Substitutions in an antibody Fv modelled against UPF0235 protein A3F66_03150

The target is UPF0235 protein A3F66_03150, from candidate division TM6 bacterium RIFCSPHIGHO2_12_FULL_32_22.

Target sequence: MPIILDIKVFPNSGKQEFKIDNDQLKCYLKSSPEKGKANQELIKMLSKQLNLGQFNFSILSGMTTRLKKVRVNTDLSLDEVLKRLNGAL

Starting Fv, numbered sequentially along each chain: VH: QVQLVQSGAEVKKTGSSVKVSCKASGYTFTDYAMHWVRQAPGQALEWMGHFFTSFGSAKYNDKFKGRVTLTVDRSMSTAYMELSSLRSEDTAMYYCKTERSKGDYWGQGTMVTVSS VL: DIVMTQSPDSLAVSLGERATINCKSSQSLYNSIVGEYVLTWYQQKPGQPPKLLIYWASKRASGVPDRFSGSGSGTDFTLTISSLQAEDVAVYYCQNNNYRSYTFGQGTKVEIK

Here is the predicted structure of the unmutated complex.
């Protein structure tokens, strides 16, 4: 069953990093927010960190905002997903 | 299909240690954390700790942190739980379990009996 | 640590009737990364390991009959068996299942009246 993640995205940040801070999952990425560039980079970053093909990800809401809901098609537990993204668990 | 097969029952004396094994099959061992849960006869379930096989690190319930050691052998797809300084109240069924997003899988349990 | 308290400790229900089990946590179980309450329900029959029924407070695990449902939010959660069957005689446990804590309730024994 897919996991739906609430991710706060920070475009134009000069880095590529996931961080859990104040019980929020944050994603710092390099692309500008325009015309889906940040969304494409977010999916590439998720794909790399979770070792899942890009087809396993879709943005359900927040296409034009910083707060995004992302569907992840995976059998991984929530704990494993968060551990892979941040490592701080 | 996922299967977790645990080592056989143990009878131990107080003050000794026990090491329970849990051999996993039917999935990629490094994709899922392995949890250990125990249940004394007629009592509630009690979480002991888990091992993140992807990272090689463990987290323990504070009640056990001085006495429980969790390890894995990735080449054998096997997890281990060692409980030291055994007491009579450690008499329980010990389970390994793994967790997936939509379900979990449990070993059959290992009865550990501690007597003086 | 988050303390999980179930009520009642035991429950006798006639076949075909509704069984209701309550679970209260000492702290909110809300996880803002998934927007869900990370509360799990288990069924345990004698001589068997526990079986997952409900995860994230209300989501039914694969193969679980639809007579089992979970509800609740914050610190107050409920497992409901809408029409009790003979095979539902078991002990039921709630569990806090967030990435920081994994504590179980004390269990609720369900019997046929």
């Amino acid at each position: 069953m897919p996991i739906i993640l609430d991710i706060k995205v920070f475009p134009n940040s000069g880095k590529q990093e996931f961080k859990i801070d104040n019980d929020q999952l944050k994603c710092y990425l390099k692309s500008s927010p325009e015309k889906g560039k940040a969304n494409q980079e977010l999916i590439k970053m998720l794909s790399k960190q979770l070792n899942l093909g890009q087809f396993n990800f879709s943005i359900l809401s927040g296409m034009t905002t910083r707060l995004k809901k992302v569907r992840v098609n995976t059998d991984l537990s929530l704990d494993e997903v968060l551990k892979r993204l941040n490592g701080a668990l | 299909q996922v299967q977790l097969v645990q080592s056989g029952a143990e009878v131990k004396k107080t003050g000794s240690s026990v090491k329970v094994s849990c051999k996993a099959s039917g999935y990629t061992f490094t994709d899922y954390a392995m949890h250990w849960v125990r249940q004394a006869p007629g009592q509630a379930l009690e979480w002991m700790g888990h091992f993140f096989t992807s990272f090689g690190s463990a987290k323990y319930n504070d009640k056990f942190k001085g006495r429980v050691t969790l390890t894995v052998d990735r080449s054998m797809s096997t997890a281990y739980m060692e409980l030291s300084s055994l007491r009579s109240e450690d008499t329980a069924m010990y389970y390994c379990k793994t967790e997936r997003s939509k379900g979990d899988y449990w070993g059959q349990g290992t009865m550990v009996t501690v007597s003086s | 640590d988050i303390v999980m308290t179930q009520s009642p400790d035991s429950l006798a229900v006639s076949l075909g009737e509704r069984a209701t089990i309550n679970c209260k946590s000492s702290q909110s179980l809300y996880n803002s990364i998934v927007g869900e309450y990370v509360l799990t329900w288990y069924q345990q029959k004698p001589g068997q390991p526990p079986k997952l029924l409900i995860y994230w407070a209300s989501k039914r695990a694969s193969g679980v009959p639809d007579r089992f449902s979970g509800s609740g939010s914050g610190t107050d959660f409920t497992l409901t068996i809408s029409s009790l069957q003979a095979e539902d005689v078991a002990v039921y446990y709630c569990q806090n299942n967030n990435y920081r804590s994994y504590t179980f309730g004390q269990g609720t024994k369900v019997e046929i009246k």

All structures and effects on binding described here are computed predictions, not laboratory measurements.

The first variant is heavy D31→T + light I33→T. Heavy D31 forms a salt bridge with target R84, while light I33, in CDR-L1, makes a backbone hydrogen bond with target D6 and nestles among target I20, Q24, L25 and L82. The variant is a far poorer predicted binder than the starting design. It cannot be placed reliably on the target, and the loss cannot be assigned to either substitution.

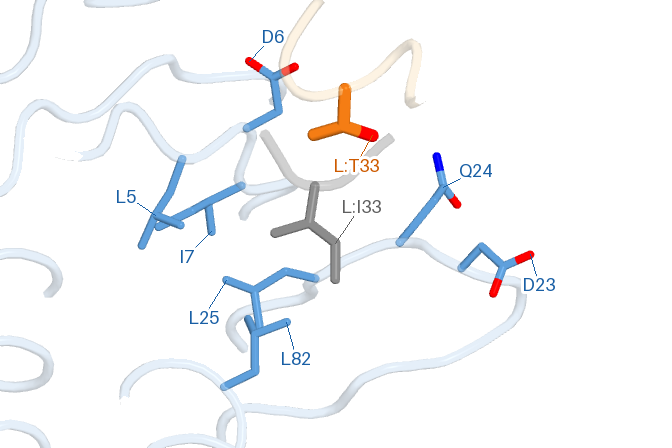
Light I33→T is overlaid on the earlier pose near target D6, L25 and L82, with the old side chain gray, the new one orange and target residues blue. Dashes in these pictures mark polar contacts in a single prediction; only those that persist from model to model count as bonds in the text.

Light I33→V alone shortens the side chain lying against target I20, L25 and L82 while keeping it nonpolar. Predicted affinity decreases sharply. Again no dependable pose emerges, suggesting that this hydrophobic patch needs the full reach of isoleucine.

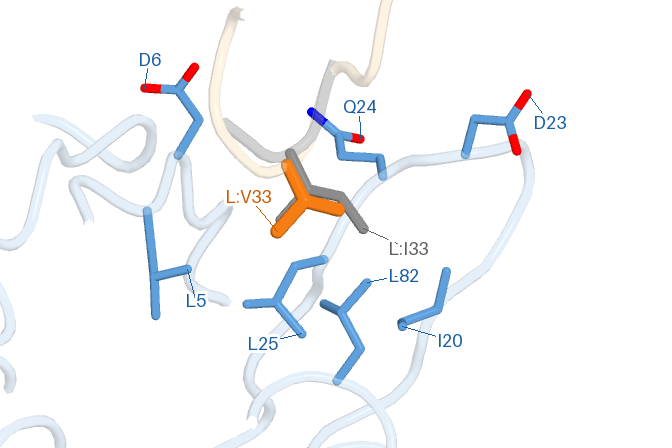
Light I33→V is shown with target D6, I20, L25 and L82.

Heavy Y32→R replaces a CDR-H1 ring resting on target D75 and L76. The variant ranks lower. Arginine only grazes target D75 and E80, so its charge apparently fails to compensate for the lost ring packing.

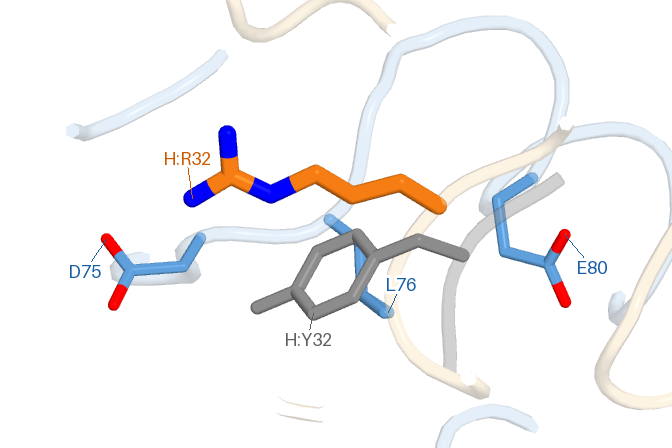
Heavy Y32→R appears beside target D75, L76 and E80.

Heavy Y32→F keeps the ring that meets target D75 and L76 but removes its hydroxyl. The calculation strongly disfavors it. There is no reliable pose to explain why, although the site may prefer a ring bearing a polar group.

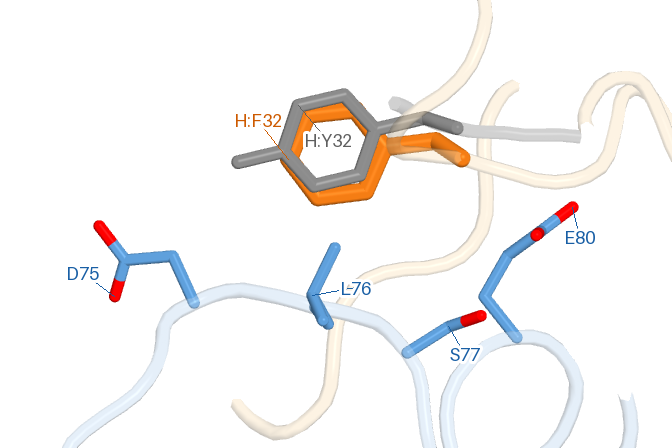
Heavy Y32→F is drawn with target D75, L76, S77 and E80.

In light S32→R + V34→M + K59→L, the original serine hydrogen-bonds to the backbone of target D23, the valine contacts target L78, and the lysine brushes target M1. The combination is predicted to impair binding severely. Arginine bonds instead to the backbone of target N22, methionine still meets target L78, and leucine makes no stable contact. Light Y55 and W56 lose their packing against target M1 and L78, respectively, which may contribute.

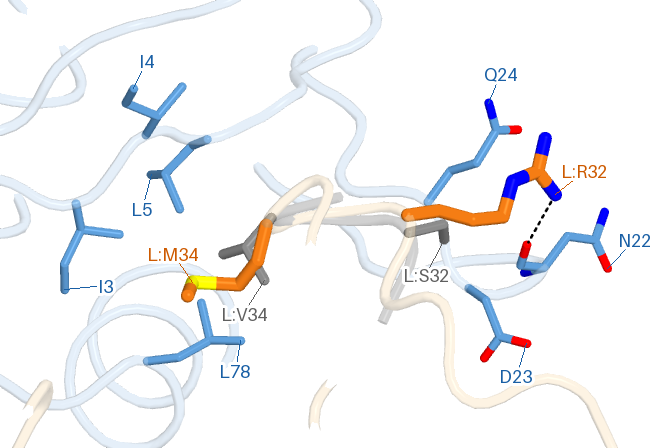
Light S32→R + V34→M is shown near target N22, D23, Q24 and L78.

Light Y99→R alters a CDR-L3 residue lying against target L82 and L89. Predicted affinity is essentially unchanged, and the starting design remains the incumbent. Arginine keeps only the contact with target L82, so the other seems dispensable.

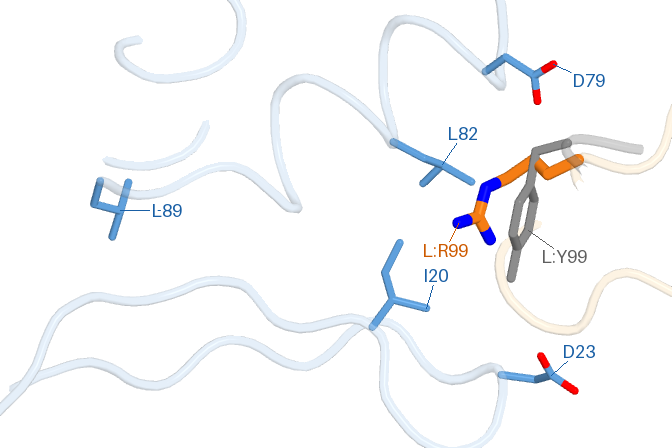
Light Y99→R appears with target D79, L82 and L89.

Heavy Y32→H puts a smaller ring in place of the tyrosine on target D75 and L76. This variant is a better predicted binder and becomes the incumbent. Histidine preserves both contacts, and heavy R100 now presses against target D75, its salt-bridge partner. A preference for a polar ring would fit all four residues tried, since arginine lacks the ring and phenylalanine the polarity.

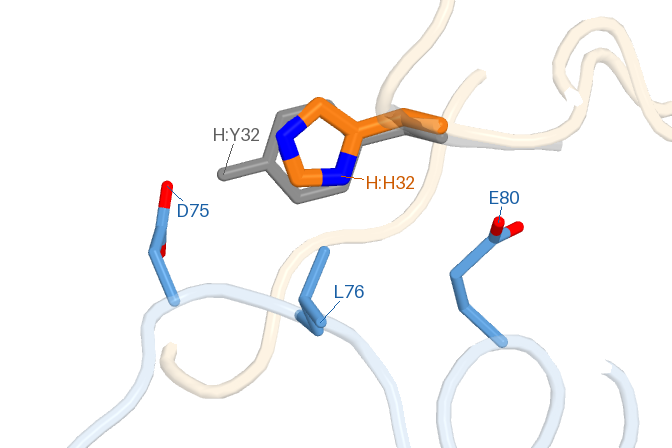
Heavy Y32→H is shown beside target D75, L76 and E80.

Heavy S54→Y + F55→D changes CDR-H2, where the serine hydrogen-bonds to target E80 and the phenylalanine leans on target K83 and R84. Predicted affinity increases, and both substitutions are carried forward. Tyrosine takes over the packing against those two basic helix residues, while aspartate forms a salt bridge with target K83. Heavy D31 trades its salt bridge with target R84 for a backbone hydrogen bond, and the backbone of heavy A33 bonds to target E80. Adding a charge pair while retaining aromatic packing plausibly helps, though neither substitution is tested alone.

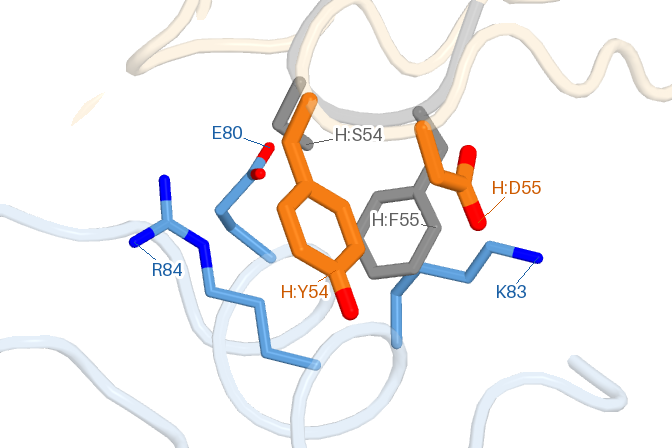
Heavy S54→Y + F55→D is drawn with target E80, K83 and R84.

Light V38→F enlarges a CDR-L1 residue that scarcely reaches target L78. The variant ranks far below the incumbent. Phenylalanine does settle against that leucine, but light I33 loses target I20 and Q24, and light W56 loses target I3. The extra bulk probably displaces more valuable packing.

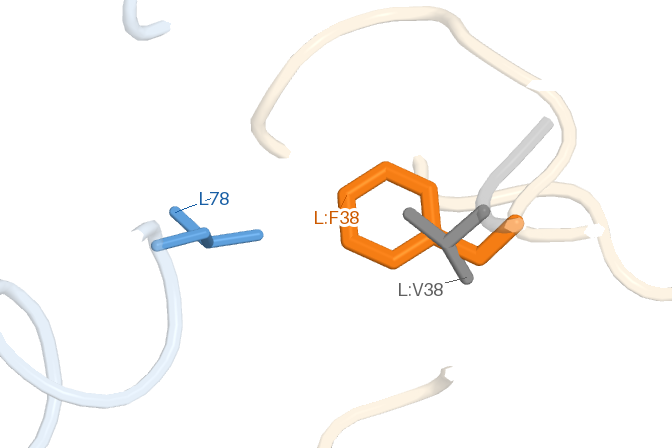
Light V38→F is shown next to target L78.

Light I33→E + N98→R + Y99→I replaces the isoleucine in the hydrophobic patch, an asparagine without lasting contacts, and the tyrosine on target L82 and L89. The result is a much poorer predicted binder. No credible pose is found; placing a charge among nonpolar residues is a likely cause, but it is not isolated.

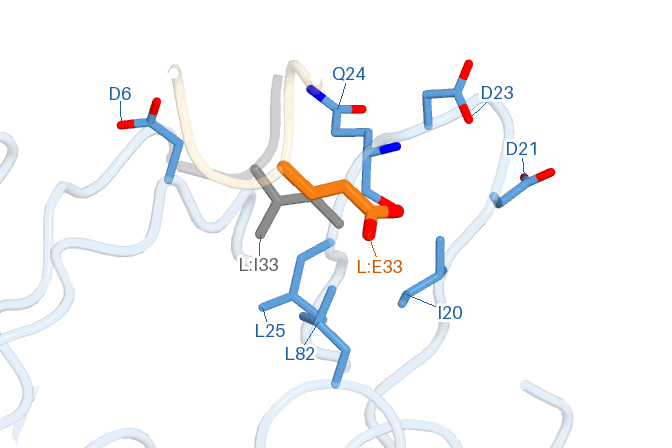
Light I33→E is overlaid on the earlier pose near target I20, L25 and L82.

Light Y102→R exchanges a CDR-L3 tyrosine that both lies against and hydrogen-bonds to target D79. The variant ranks about level with the incumbent and is not retained. Arginine forms a salt bridge with the same aspartate, apparently an even trade.

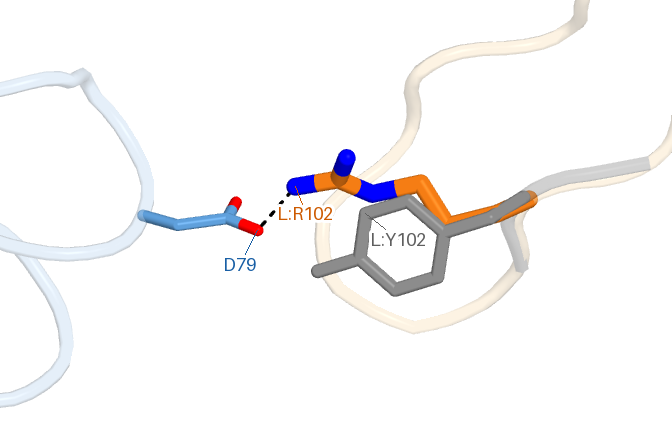
Light Y102→R appears beside target D79.

Heavy F52→I + light I33→V + light V38→Q removes a ring spanning target D79, E80 and K83, shortens the isoleucine in the hydrophobic patch, and alters a marginal contact with target L78. Predicted affinity decreases steeply. The complex has no trustworthy pose, and light I33→V could suffice to explain this, given its earlier effect alone.

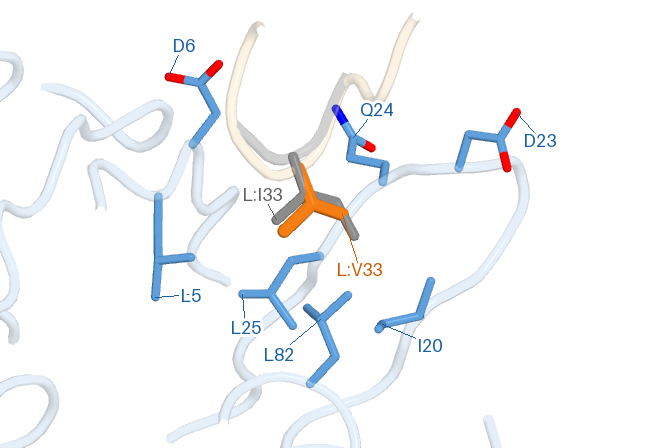
Light I33→V is drawn among target I20, Q24, L25 and L82.

Heavy T30→N + G56→S involves a threonine that skims target R84 and a glycine with no persistent partner. The calculation shows no clear preference, so the incumbent stands. Neither new residue engages the target steadily, which probably explains the indifference.

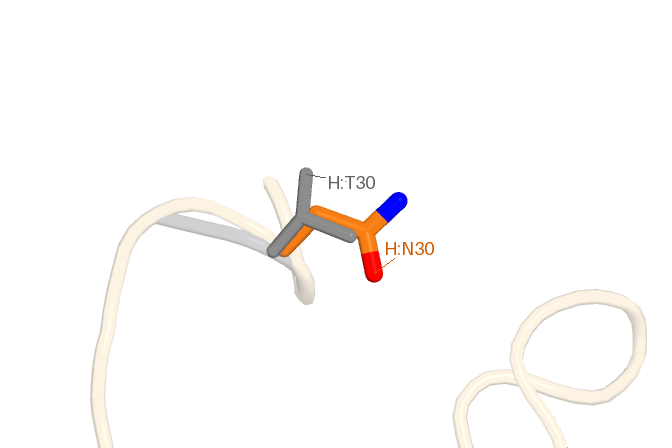
Heavy T30→N is shown with no target residue close enough to draw.

In heavy Y54→E + S101→I + K102→R, the tyrosine being replaced covers target K83 and R84. In CDR-H3, the serine hydrogen-bonds to the backbone of target T74 and D75, and the lysine touches target M1. The set is predicted to impair binding. Glutamate makes only glancing contacts, isoleucine meets target I3 but forfeits both hydrogen bonds, and arginine stays on target M1. The lost bonds and aromatic packing may outweigh new links from heavy T30 and D31 to target R84.

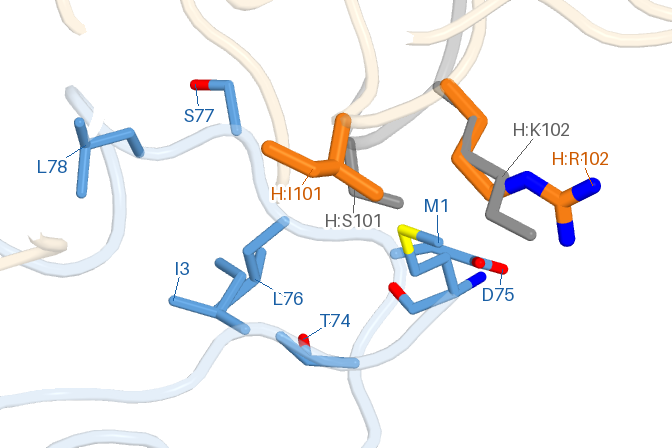
Heavy S101→I + K102→R appears with target M1, I3, T74 and D75.

Heavy S57→T + light G35→S + light Y102→R changes a serine bonded to target K83, a glycine just reaching target D6, and the tyrosine on target D79. The calculation favors this variant, which becomes the incumbent. Threonine keeps the hydrogen bond, the new serine adds one to target D6, and arginine forms its salt bridge with target D79. Because the arginine was neutral alone, the gain probably involves the other substitutions, perhaps through the added hydrogen bond.

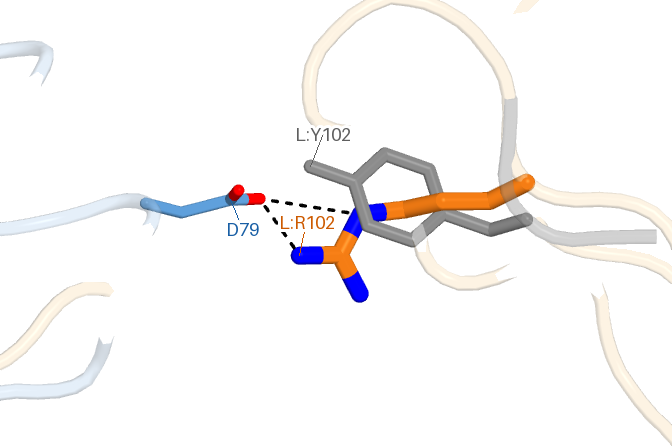
Light Y102→R is shown with target D79.

Light S32→I + Y99→R replaces the serine bonded to the backbone of target D23 and the tyrosine against target L82 and L89. Predicted affinity hardly moves, and neither substitution is kept. Isoleucine lies along target D23 and Q24, light I33 also gains contact with target D23, and arginine touches the target only lightly. New packing may offset what is lost.

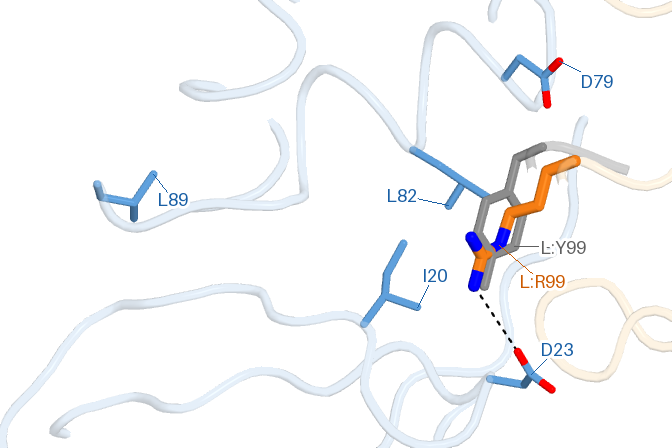
Light Y99→R is drawn near target I20, D23, D79 and L82.

Heavy D31→N + heavy Y54→S + light N31→L affects two partners of target R84, one through its backbone and one through its ring, and an asparagine in faint contact with target L78. The variant ranks alongside the incumbent, which stays. The backbone bond survives, serine only brushes target E80, and leucine rests on target D23. The backbone of light S35 also bonds to target D6, so light-chain gains may balance the missing ring.

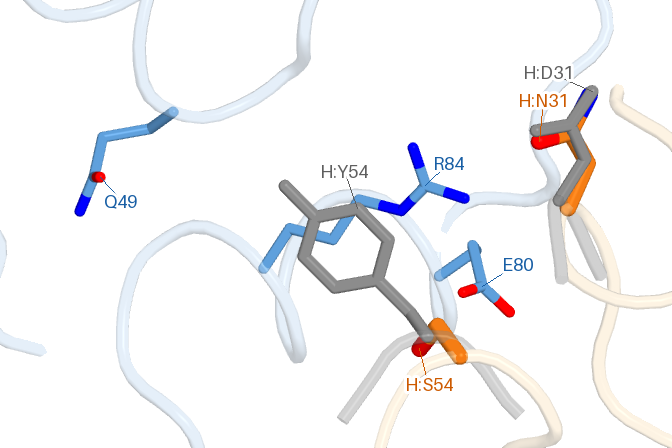
Heavy D31→N + Y54→S appears with target Q49, E80 and R84.

The best design overall carries heavy Y32→H + S54→Y + F55→D + S57→T and light G35→S + Y102→R. It is a far better predicted binder than the starting design, and its interface is modelled with confidence.

Final sequence: VH: QVQLVQSGAEVKKTGSSVKVSCKASGYTFTDHAMHWVRQAPGQALEWMGHFFTYDGTAKYNDKFKGRVTLTVDRSMSTAYMELSSLRSEDTAMYYCKTERSKGDYWGQGTMVTVSS VL: DIVMTQSPDSLAVSLGERATINCKSSQSLYNSIVSEYVLTWYQQKPGQPPKLLIYWASKRASGVPDRFSGSGSGTDFTLTISSLQAEDVAVYYCQNNNYRSRTFGQGTKVEIK

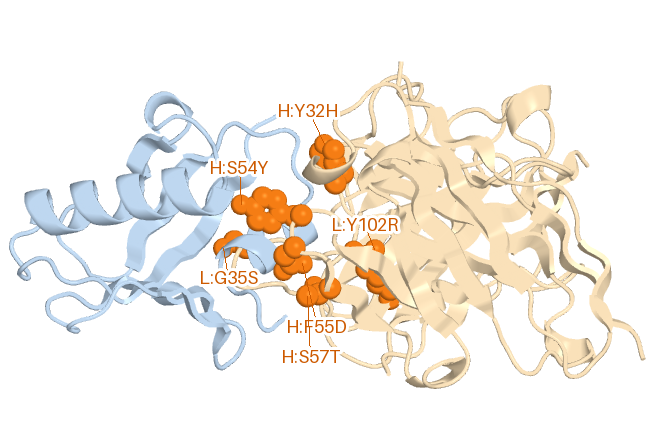
The whole final complex shows the target in pale blue and the binder in pale orange, with side chains that differ from the start as orange spheres.

Against this target, the predictions favor isoleucine at light 33, seated among target I20, L25 and L82, with light V34 and W56 covering target L78. They prefer a polar ring at heavy 32, histidine being the best tried. The favored design pairs heavy D55 with target K83, heavy R100 with target D75, light R100 with target D23 and light R102 with target D79, although tyrosine serves comparably at light 102. It also keeps heavy F52 against the target helix and small hydroxyl side chains for hydrogen bonding at heavy 57, heavy 101 and light 35, though these positions were varied only in combinations. Heavy 30, heavy 56 and light 99 appear tolerant. The calculations argue against shortening light I33 or making it polar, placing a bulky ring at light 38, and stripping either the ring or the polarity from heavy 32.